Interviewer: The target is the Mth938 domain-containing protein from Neognathae, with this sequence: MSSPEIASLSWGQMKVKGCSTTYKDCKVWPGGSRTWDWRETGTNHSPGVQPADLEEVVKKGVKTLVIGRGMSEALQVPQSTVDYLKRNGIDVLVLQTEKAVAEYNALAARGVQVGGVFHSTC

The starting design is this minibinder: SLIRRLRRIISFLQELNGALHRERKRVKAAAERNGGDRELLRIVRILIQIAIKIDDIVNALEEELDEEERRAAAQ

In silico complex, binder last:
Amino acid sequence: MSSPEIASLSWGQMKVKGCSTTYKDCKVWPGGSRTWDWRETGTNHSPGVQPADLEEVVKKGVKTLVIGRGMSEALQVPQSTVDYLKRNGIDVLVLQTEKAVAEYNALAARGVQVGGVFHSTC
Amino acid sequence: SLIRRLRRIISFLQELNGALHRERKRVKAAAERNGGDRELLRIVRILIQIAIKIDDIVNALEEELDEEERRAAAQ
Repeated sequence: MSSPEIASLSWGQMKVKGCSTTYKDCKVWPGGSRTWDWRETGTNHSPGVQPADLEEVVKKGVKTLVIGRGMSEALQVPQSTVDYLKRNGIDVLVLQTEKAVAEYNALAARGVQVGGVFHSTC
Repeated sequence: SLIRRLRRIISFLQELNGALHRERKRVKAAAERNGGDRELLRIVRILIQIAIKIDDIVNALEEELDEEERRAAAQ
């Protein structure tokens, strides 16, 4: 399964190529995407992204996981979450969401098994 | 109905937050053009905190909306 291209990003809106859903917060992996619902894990901007937020994408067998931490970089990504990915042998990129989408798409275009979670507001 | 009212409030807050984002970009650009103006950058930081609070309120209202939709479906 290939990693789908992120077709567009603007404040509070993301579209994944081949998917009719418009996302505010988005998980993507080789072969799919869905809403990243912070209520499932109890995530807030601080202390930020938890390993539980990433588990679904990790289980898809990605080599690299890109985290878009917000258009204003307001979403925290604690070291414990980064360490969780490293323990699972996953290369992690934590970036402002516009840069995160660009890097994710570059990796996907090269055929890397890349996944991501993206926050499209603050 | 409550469902309709929640949807309208959520939509309003999302539109407001988008407008605040556009204003933050303008203030940040102005700060950069004026040598990193400290007062303008402080305003940018305040607007970011407001954006976080609005985002959190929307999430809470979406939870209330989901509960009301489940209640309506059970009737």

Designer: None of these binders has been made or tested; their structures and binding effects are predictions.

Interviewer: What comes of mutating the binder's asparagine 59 to leucine, in its second helix?

Designer: That is predicted to stabilize the complex. Asn59 only grazes the target's Lys24, Trp38 and Arg39, whereas leucine settles against Trp38 and Arg39. A nonpolar side chain probably suits the tryptophan ring and the hydrocarbon stretch of the arginine. Although the binder's Asp55 loses a hydrogen bond to target His45, this variant becomes the reference, the design that further mutations build on and are compared with.

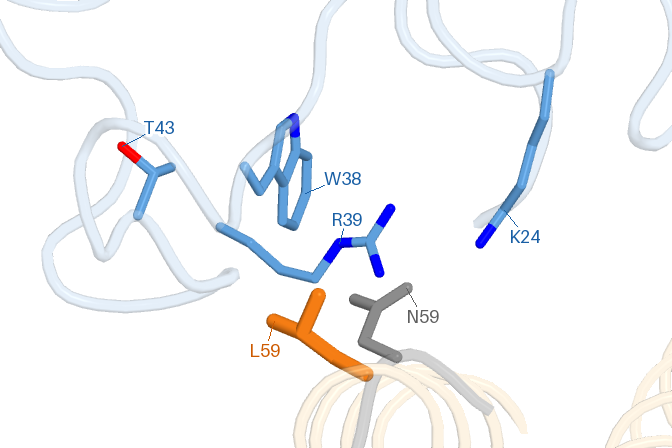
Asparagine 59 (gray) to leucine (orange), with target Lys24, Trp38, Arg39 and Thr43 in blue. Only one of the repeated predictions is pictured each time, with dashes for its possible hydrogen bonds; some don't hold up in repeat predictions, and the text doesn't count them.

Interviewer: And aspartate 55 to threonine, a turn earlier in that helix?

Designer: It is expected to hurt. Asp55 forms a salt bridge with target Lys24, hydrogen-bonds to Thr121 and rests against His45 and Cys122. Threonine keeps only the His45 contact, and the binder's Leu59 slips off Arg39. A neutral, branched side chain seems a poor substitute for the carboxylate.

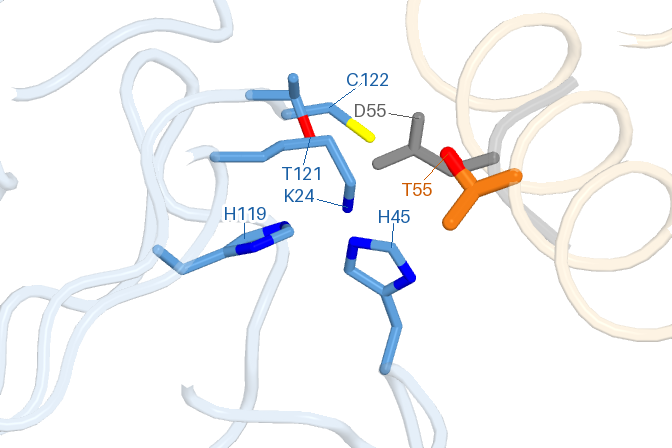
Aspartate 55 to threonine, beside target Lys24, His45, His119, Thr121 and Cys122.

Interviewer: How about aspartate 55 to methionine with glutamate 62 to tryptophan, both in the second helix?

Designer: The pair is predicted to destabilize the complex severely. In the reference, Asp55 pairs with target Lys24, and Glu62 has a backbone hydrogen bond with target Arg39. The variant cannot be placed reliably on the target, so its contacts are unknown. Losing the aspartate is a plausible cause, but the tryptophan may contribute.

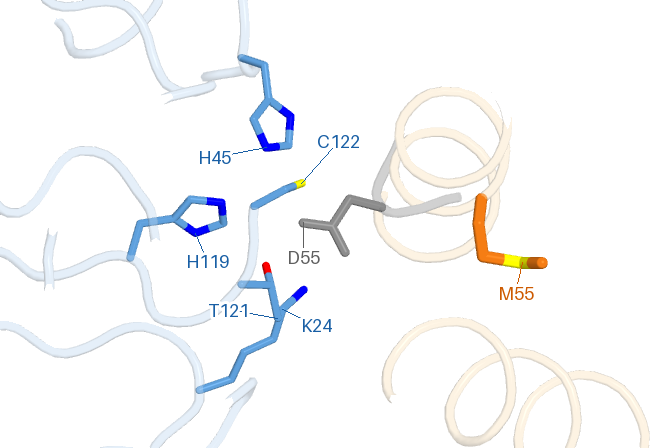
Aspartate 55 to methionine, overlaid on the earlier design's pose near target Lys24, His45 and Thr121.

Interviewer: What about arginine 24 to proline in the binder's first helix, with glutamate 63 to alanine in the second?

Designer: This is expected to hurt badly. Position 24 loses its faint contact with target Trp11 and Ser72, and position 63 largely withdraws from Arg39, while binder Asp55 regains its hydrogen bond to His45. Such modest shifts hardly explain the result. Proline lacks the amide hydrogen a helix needs and may distort the binder, though this variant doesn't isolate it.

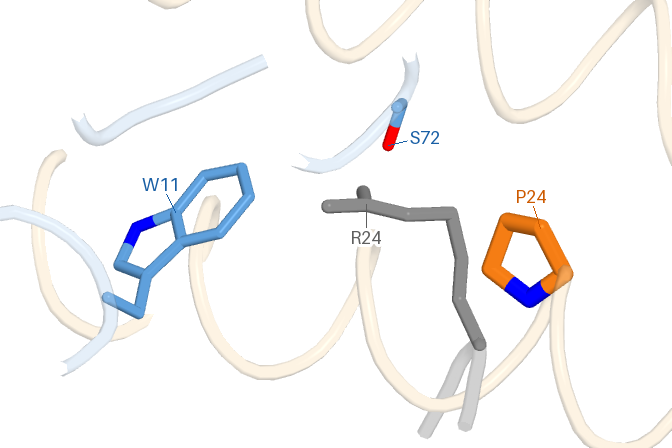
Arginine 24 to proline, near target Trp11 and Ser72.

Interviewer: Suppose we change histidine 21 to arginine, in the first helix, and aspartate 55 to glutamate?

Designer: Together they are predicted to destabilize the complex. Arg21 stays against target Trp11. Glu55 hydrogen-bonds to target His45 and Thr121 but lacks the Lys24 salt bridge. Elsewhere on the binder, Asp56 meets Asn44, but Asn17 leaves Trp11, Ala51 leaves Cys122, and Glu62 loses its backbone bond with Arg39. The longer side chains may nudge the helices out of position.

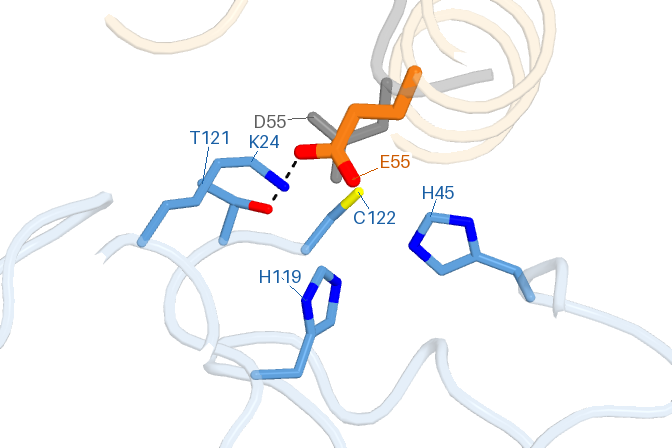
Aspartate 55 to glutamate, among target Lys24, His45, Thr121 and Cys122.

Interviewer: What happens with aspartate 56 to glycine and glutamate 62 to methionine, in the second helix?

Designer: Little change is expected. Glycine gives up a hydrogen bond to target His45, while methionine keeps the backbone bond with target Arg39 and also lies against that residue. The effects could cancel, or both could be small. The reference stays.

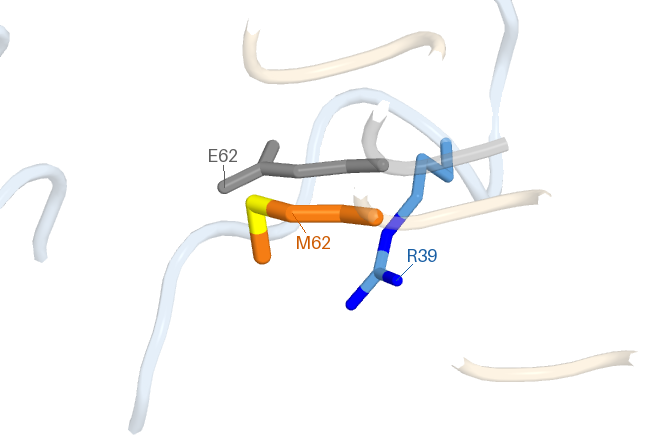
Glutamate 62 to methionine, next to target Arg39.

Interviewer: And glutamate 62 to phenylalanine alone?

Designer: Predicted stability is about the same. The ring leans on target Arg39 and the backbone hydrogen bond disappears, apparently an even trade. The negative charge at this position seems dispensable.

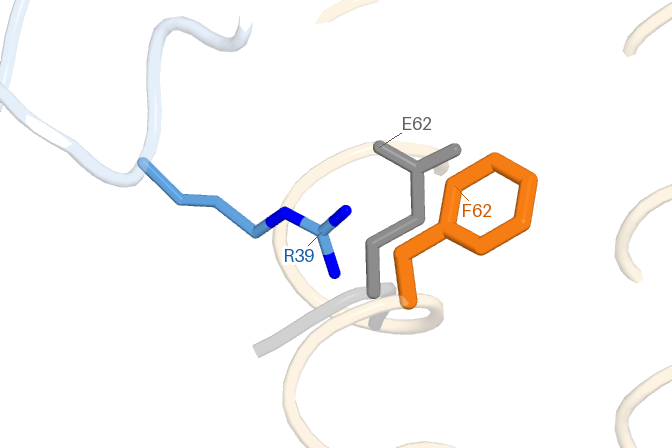
Glutamate 62 to phenylalanine, with target Arg39.

Interviewer: Back in the first helix, what does histidine 21 to tryptophan do?

Designer: That mutation is expected to hurt. Tryptophan keeps histidine's contact with target Trp11 and reaches Met71 too, and binder Asp55 recovers its hydrogen bond to His45. These gains don't explain the outcome; perhaps the larger ring is awkward to accommodate.

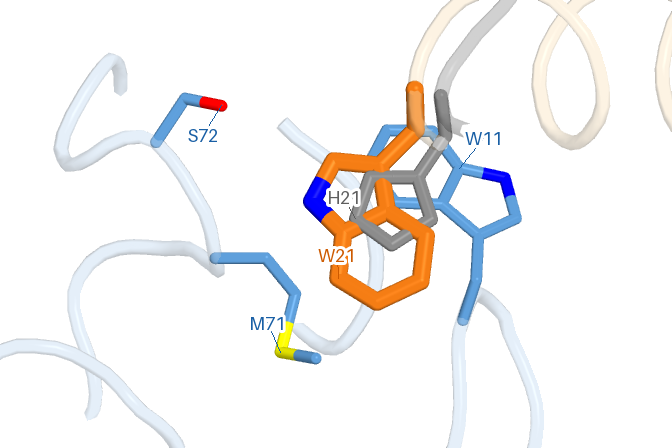
Histidine 21 to tryptophan, near target Trp11, Met71 and Ser72.

Interviewer: Take asparagine 17 to leucine, in the first helix, together with leucine 59 to valine.

Designer: The variant is predicted to destabilize the complex. Leu17 only skims target Trp11, where asparagine sits snugly, and Val59 holds target Trp38 but loses Arg39. Binder Asp55 gains hydrogen bonds to His45 and His119, and Asp56 meets Asn44, evidently without compensating. Valine may be too short to span its patch, but either mutation could be responsible.

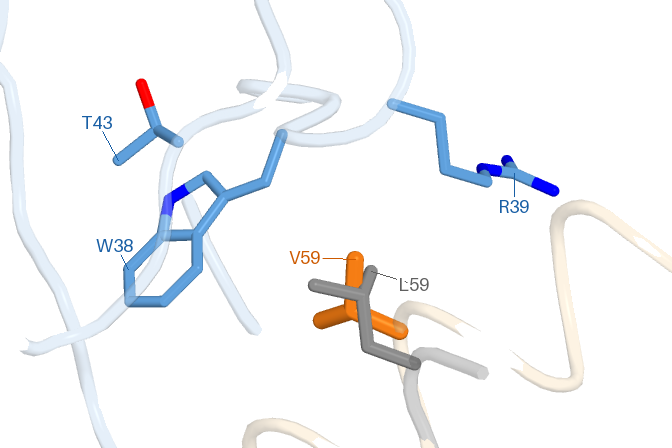
Leucine 59 to valine, beside target Trp38, Arg39 and Thr43.

Interviewer: How does isoleucine 48 to leucine fare, with glutamate 62 to serine farther along the second helix?

Designer: They are expected neither to help nor to hurt. Leu48 still touches target Ser72, and Ser62 keeps the backbone bond with Arg39. Binder Asp55 gains a hydrogen bond to His45, while Ala51 parts from Cys122. Each replacement appears to do its predecessor's job.

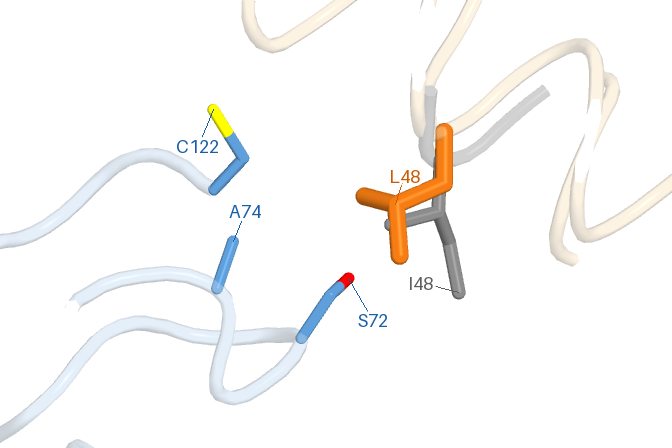
Isoleucine 48 to leucine, near target Ser72, Ala74 and Cys122.

Interviewer: What about glycine 18 to leucine in the first helix and isoleucine 52 to valine in the second?

Designer: This combination is expected to help. Gly18 hardly reaches target Trp11, but leucine presses against it. Val52 keeps target His45 and exchanges Ala74 for Cys122, and binder Asp55 gains a hydrogen bond to His119. Leucine offers nonpolar surface and favors a helix more than glycine does, while the smaller valine may let its neighbors settle. Neither can be credited alone, and both join Leu59 in the new reference.

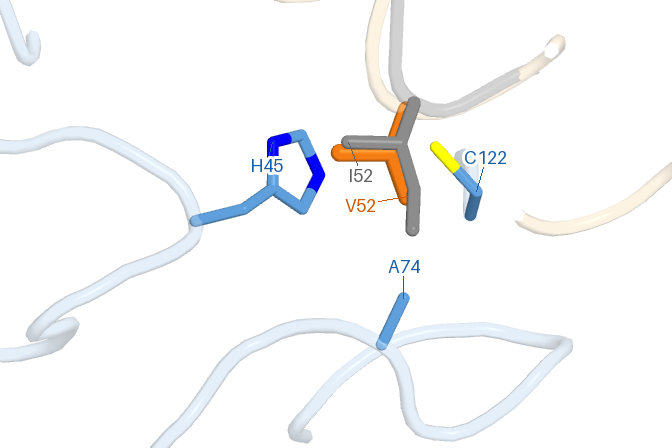
Isoleucine 52 to valine, with target His45, Ala74 and Cys122.

Interviewer: On that reference, what follows from histidine 21 to asparagine plus aspartate 55 to glutamate?

Designer: The prediction is a less stable complex. Asn21 still meets target Trp11, and Glu55 keeps the aspartate's partners, including target Lys24, while adding a hydrogen bond to His45. However, binder Asn17 loses Trp11 and Leu59 loses Arg39. Glutamate's extra length may preserve the local bonds at the expense of the fit elsewhere, although both glutamate variants also replace His21.

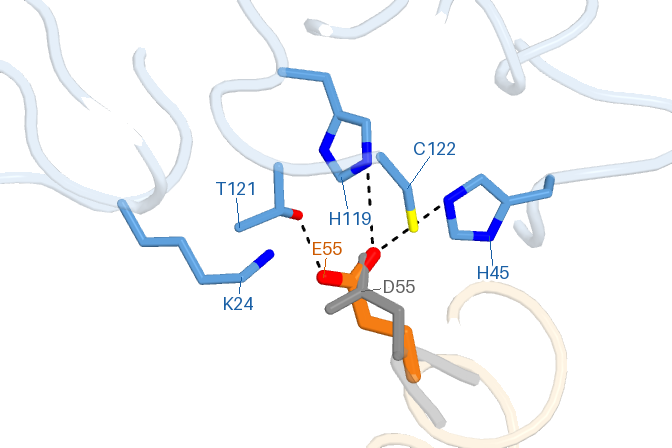
Aspartate 55 to glutamate, alongside target Lys24, His45, His119 and Thr121.

Interviewer: And glutamate 63 to threonine?

Designer: No real effect is predicted. Either side chain merely brushes target Arg39, so the glutamate probably contributes little in this reference.

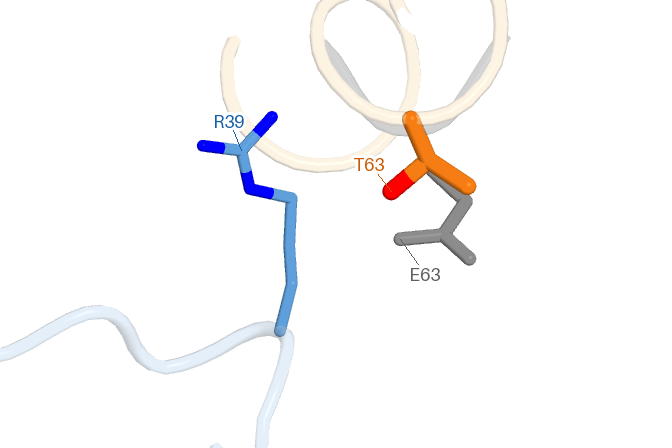
Glutamate 63 to threonine, near target Arg39.

Interviewer: What if we change the binder's arginine 24 to lysine?

Designer: The complex is predicted to be about as stable. Lysine turns a glancing contact with target Ser72 into a hydrogen bond. Such a bond may gain little when water could satisfy the same groups.

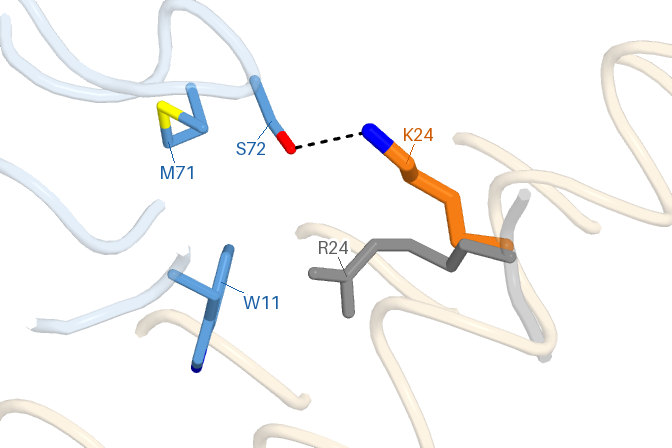
Arginine 24 to lysine, with target Trp11, Met71 and Ser72.

Interviewer: How about valine 58 to isoleucine and alanine 72 to valine, in the binder's second helix?

Designer: These are expected to be neutral. Neither position holds a lasting contact with the target, before or after. Binder Asp55 loses its hydrogen bond to His119, which suggests that this particular bond is not essential.

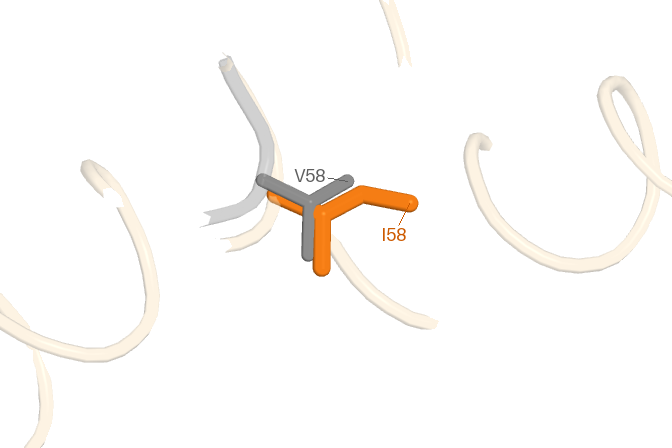
Valine 58 to isoleucine, with no target residue close enough to show.

Interviewer: In the same helix, what does alanine 51 to asparagine do?

Designer: It leaves predicted stability essentially unchanged. Asparagine keeps the contact with target Cys122 and extends to Trp11, but binder Asn17 comes away from that ring. One contact may simply replace the other.

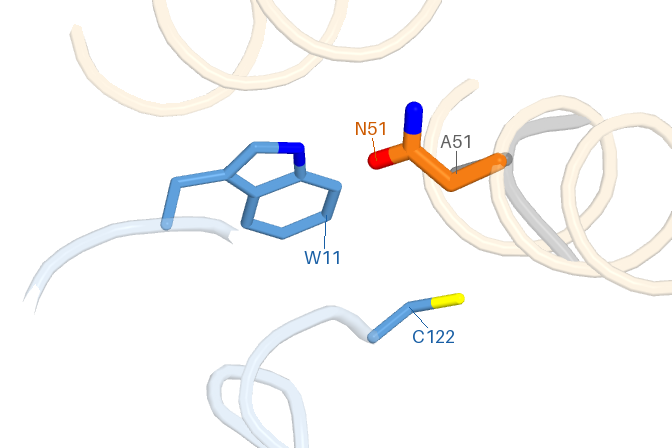
Alanine 51 to asparagine, beside target Trp11 and Cys122.

Interviewer: And arginine 24 to glycine?

Designer: That is expected to make little difference. Only a faint contact with target Ser72 goes. Since this side chain can be removed, and position 63 tolerates threonine, the earlier proline variant more likely suffers from a disturbed helix than from lost contacts.

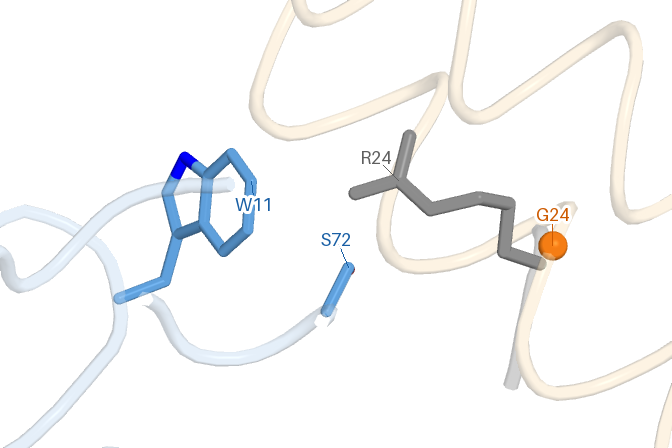
Arginine 24 to glycine, near target Trp11 and Ser72.

Interviewer: What about alanine 72 to valine by itself?

Designer: The predicted effect is negligible. Both residues stay clear of the target, near the binder's end. Binder Arg24 comes to rest on target Trp11, with no evident benefit.

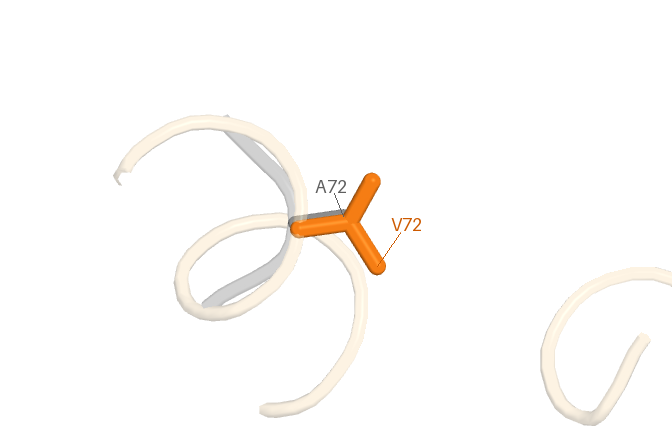
Alanine 72 to valine, with no target residue near enough to draw.

Interviewer: And alanine 51 to methionine with leucine 59 to asparagine?

Designer: This variant is expected to hurt. Met51 keeps target Cys122 and adds Trp11, but Asn59 trades leucine's close fit against target Trp38 and Arg39 for light contact with Lys24 and Trp38. The reversal at 59 is the likely cause, since the opposite mutation alone is predicted to help.

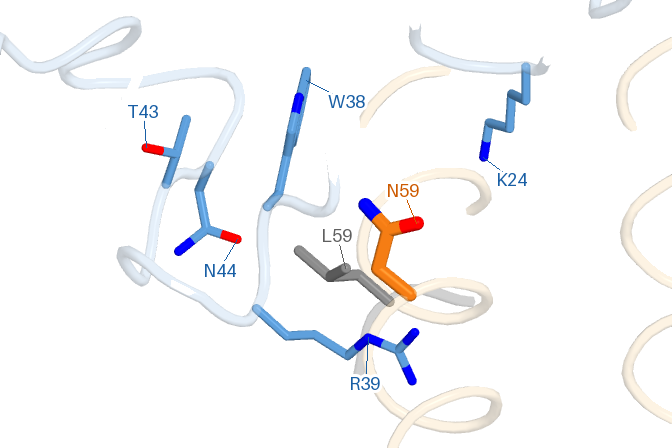
Leucine 59 to asparagine, among target Lys24, Trp38, Arg39, Thr43 and Asn44.

Interviewer: Which design comes out best overall?

Designer: The one carrying glycine 18 to leucine, isoleucine 52 to valine and asparagine 59 to leucine. It is predicted to form a more stable complex than the starting design, and its interface is modelled with confidence.

Its sequence is: SLIRRLRRIISFLQELNLALHRERKRVKAAAERNGGDRELLRIVRILIQIAVKIDDIVLALEEELDEEERRAAAQ

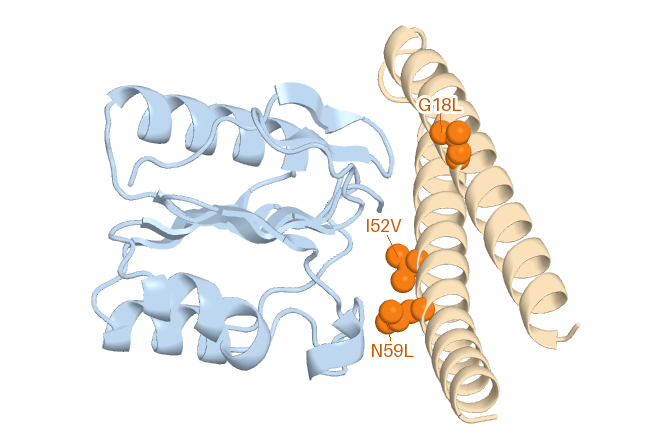
The final complex, with the target pale blue, the binder pale orange and the side chains that differ from the start as orange spheres.

Interviewer: So what does this target want from a binder?

Designer: The predictions favor a short, negatively charged side chain flanked by nonpolar contacts. Binder Asp55 supplies the charge, pairing with target Lys24 and hydrogen-bonding to His119 and Thr121. On one side, position 59 favors a nonpolar residue with leucine's reach, covering target Trp38 and Arg39. On the other, binder Asn17, Leu18 and His21 gather around target Trp11, and a compact Val52 meets His45 and Cys122, though Leu18 and Val52 are supported only as a pair.

Around these, binder Ile48 touches target Ser72, Ala51 touches Cys122, Asp56 bonds to His45, and Glu62 and Asp66 engage Arg39. Positions 48, 51, 56 and 62 tolerate some substitution, while Asp66, which forms a salt bridge, is never varied.

The predictions argue against replacing Asp55, shortening Leu59 or making it polar, putting tryptophan at 21, and probably placing proline within a helix. They also give no reason to add a contact for its own sake, since several variants gain one and are expected to bind no better, or worse.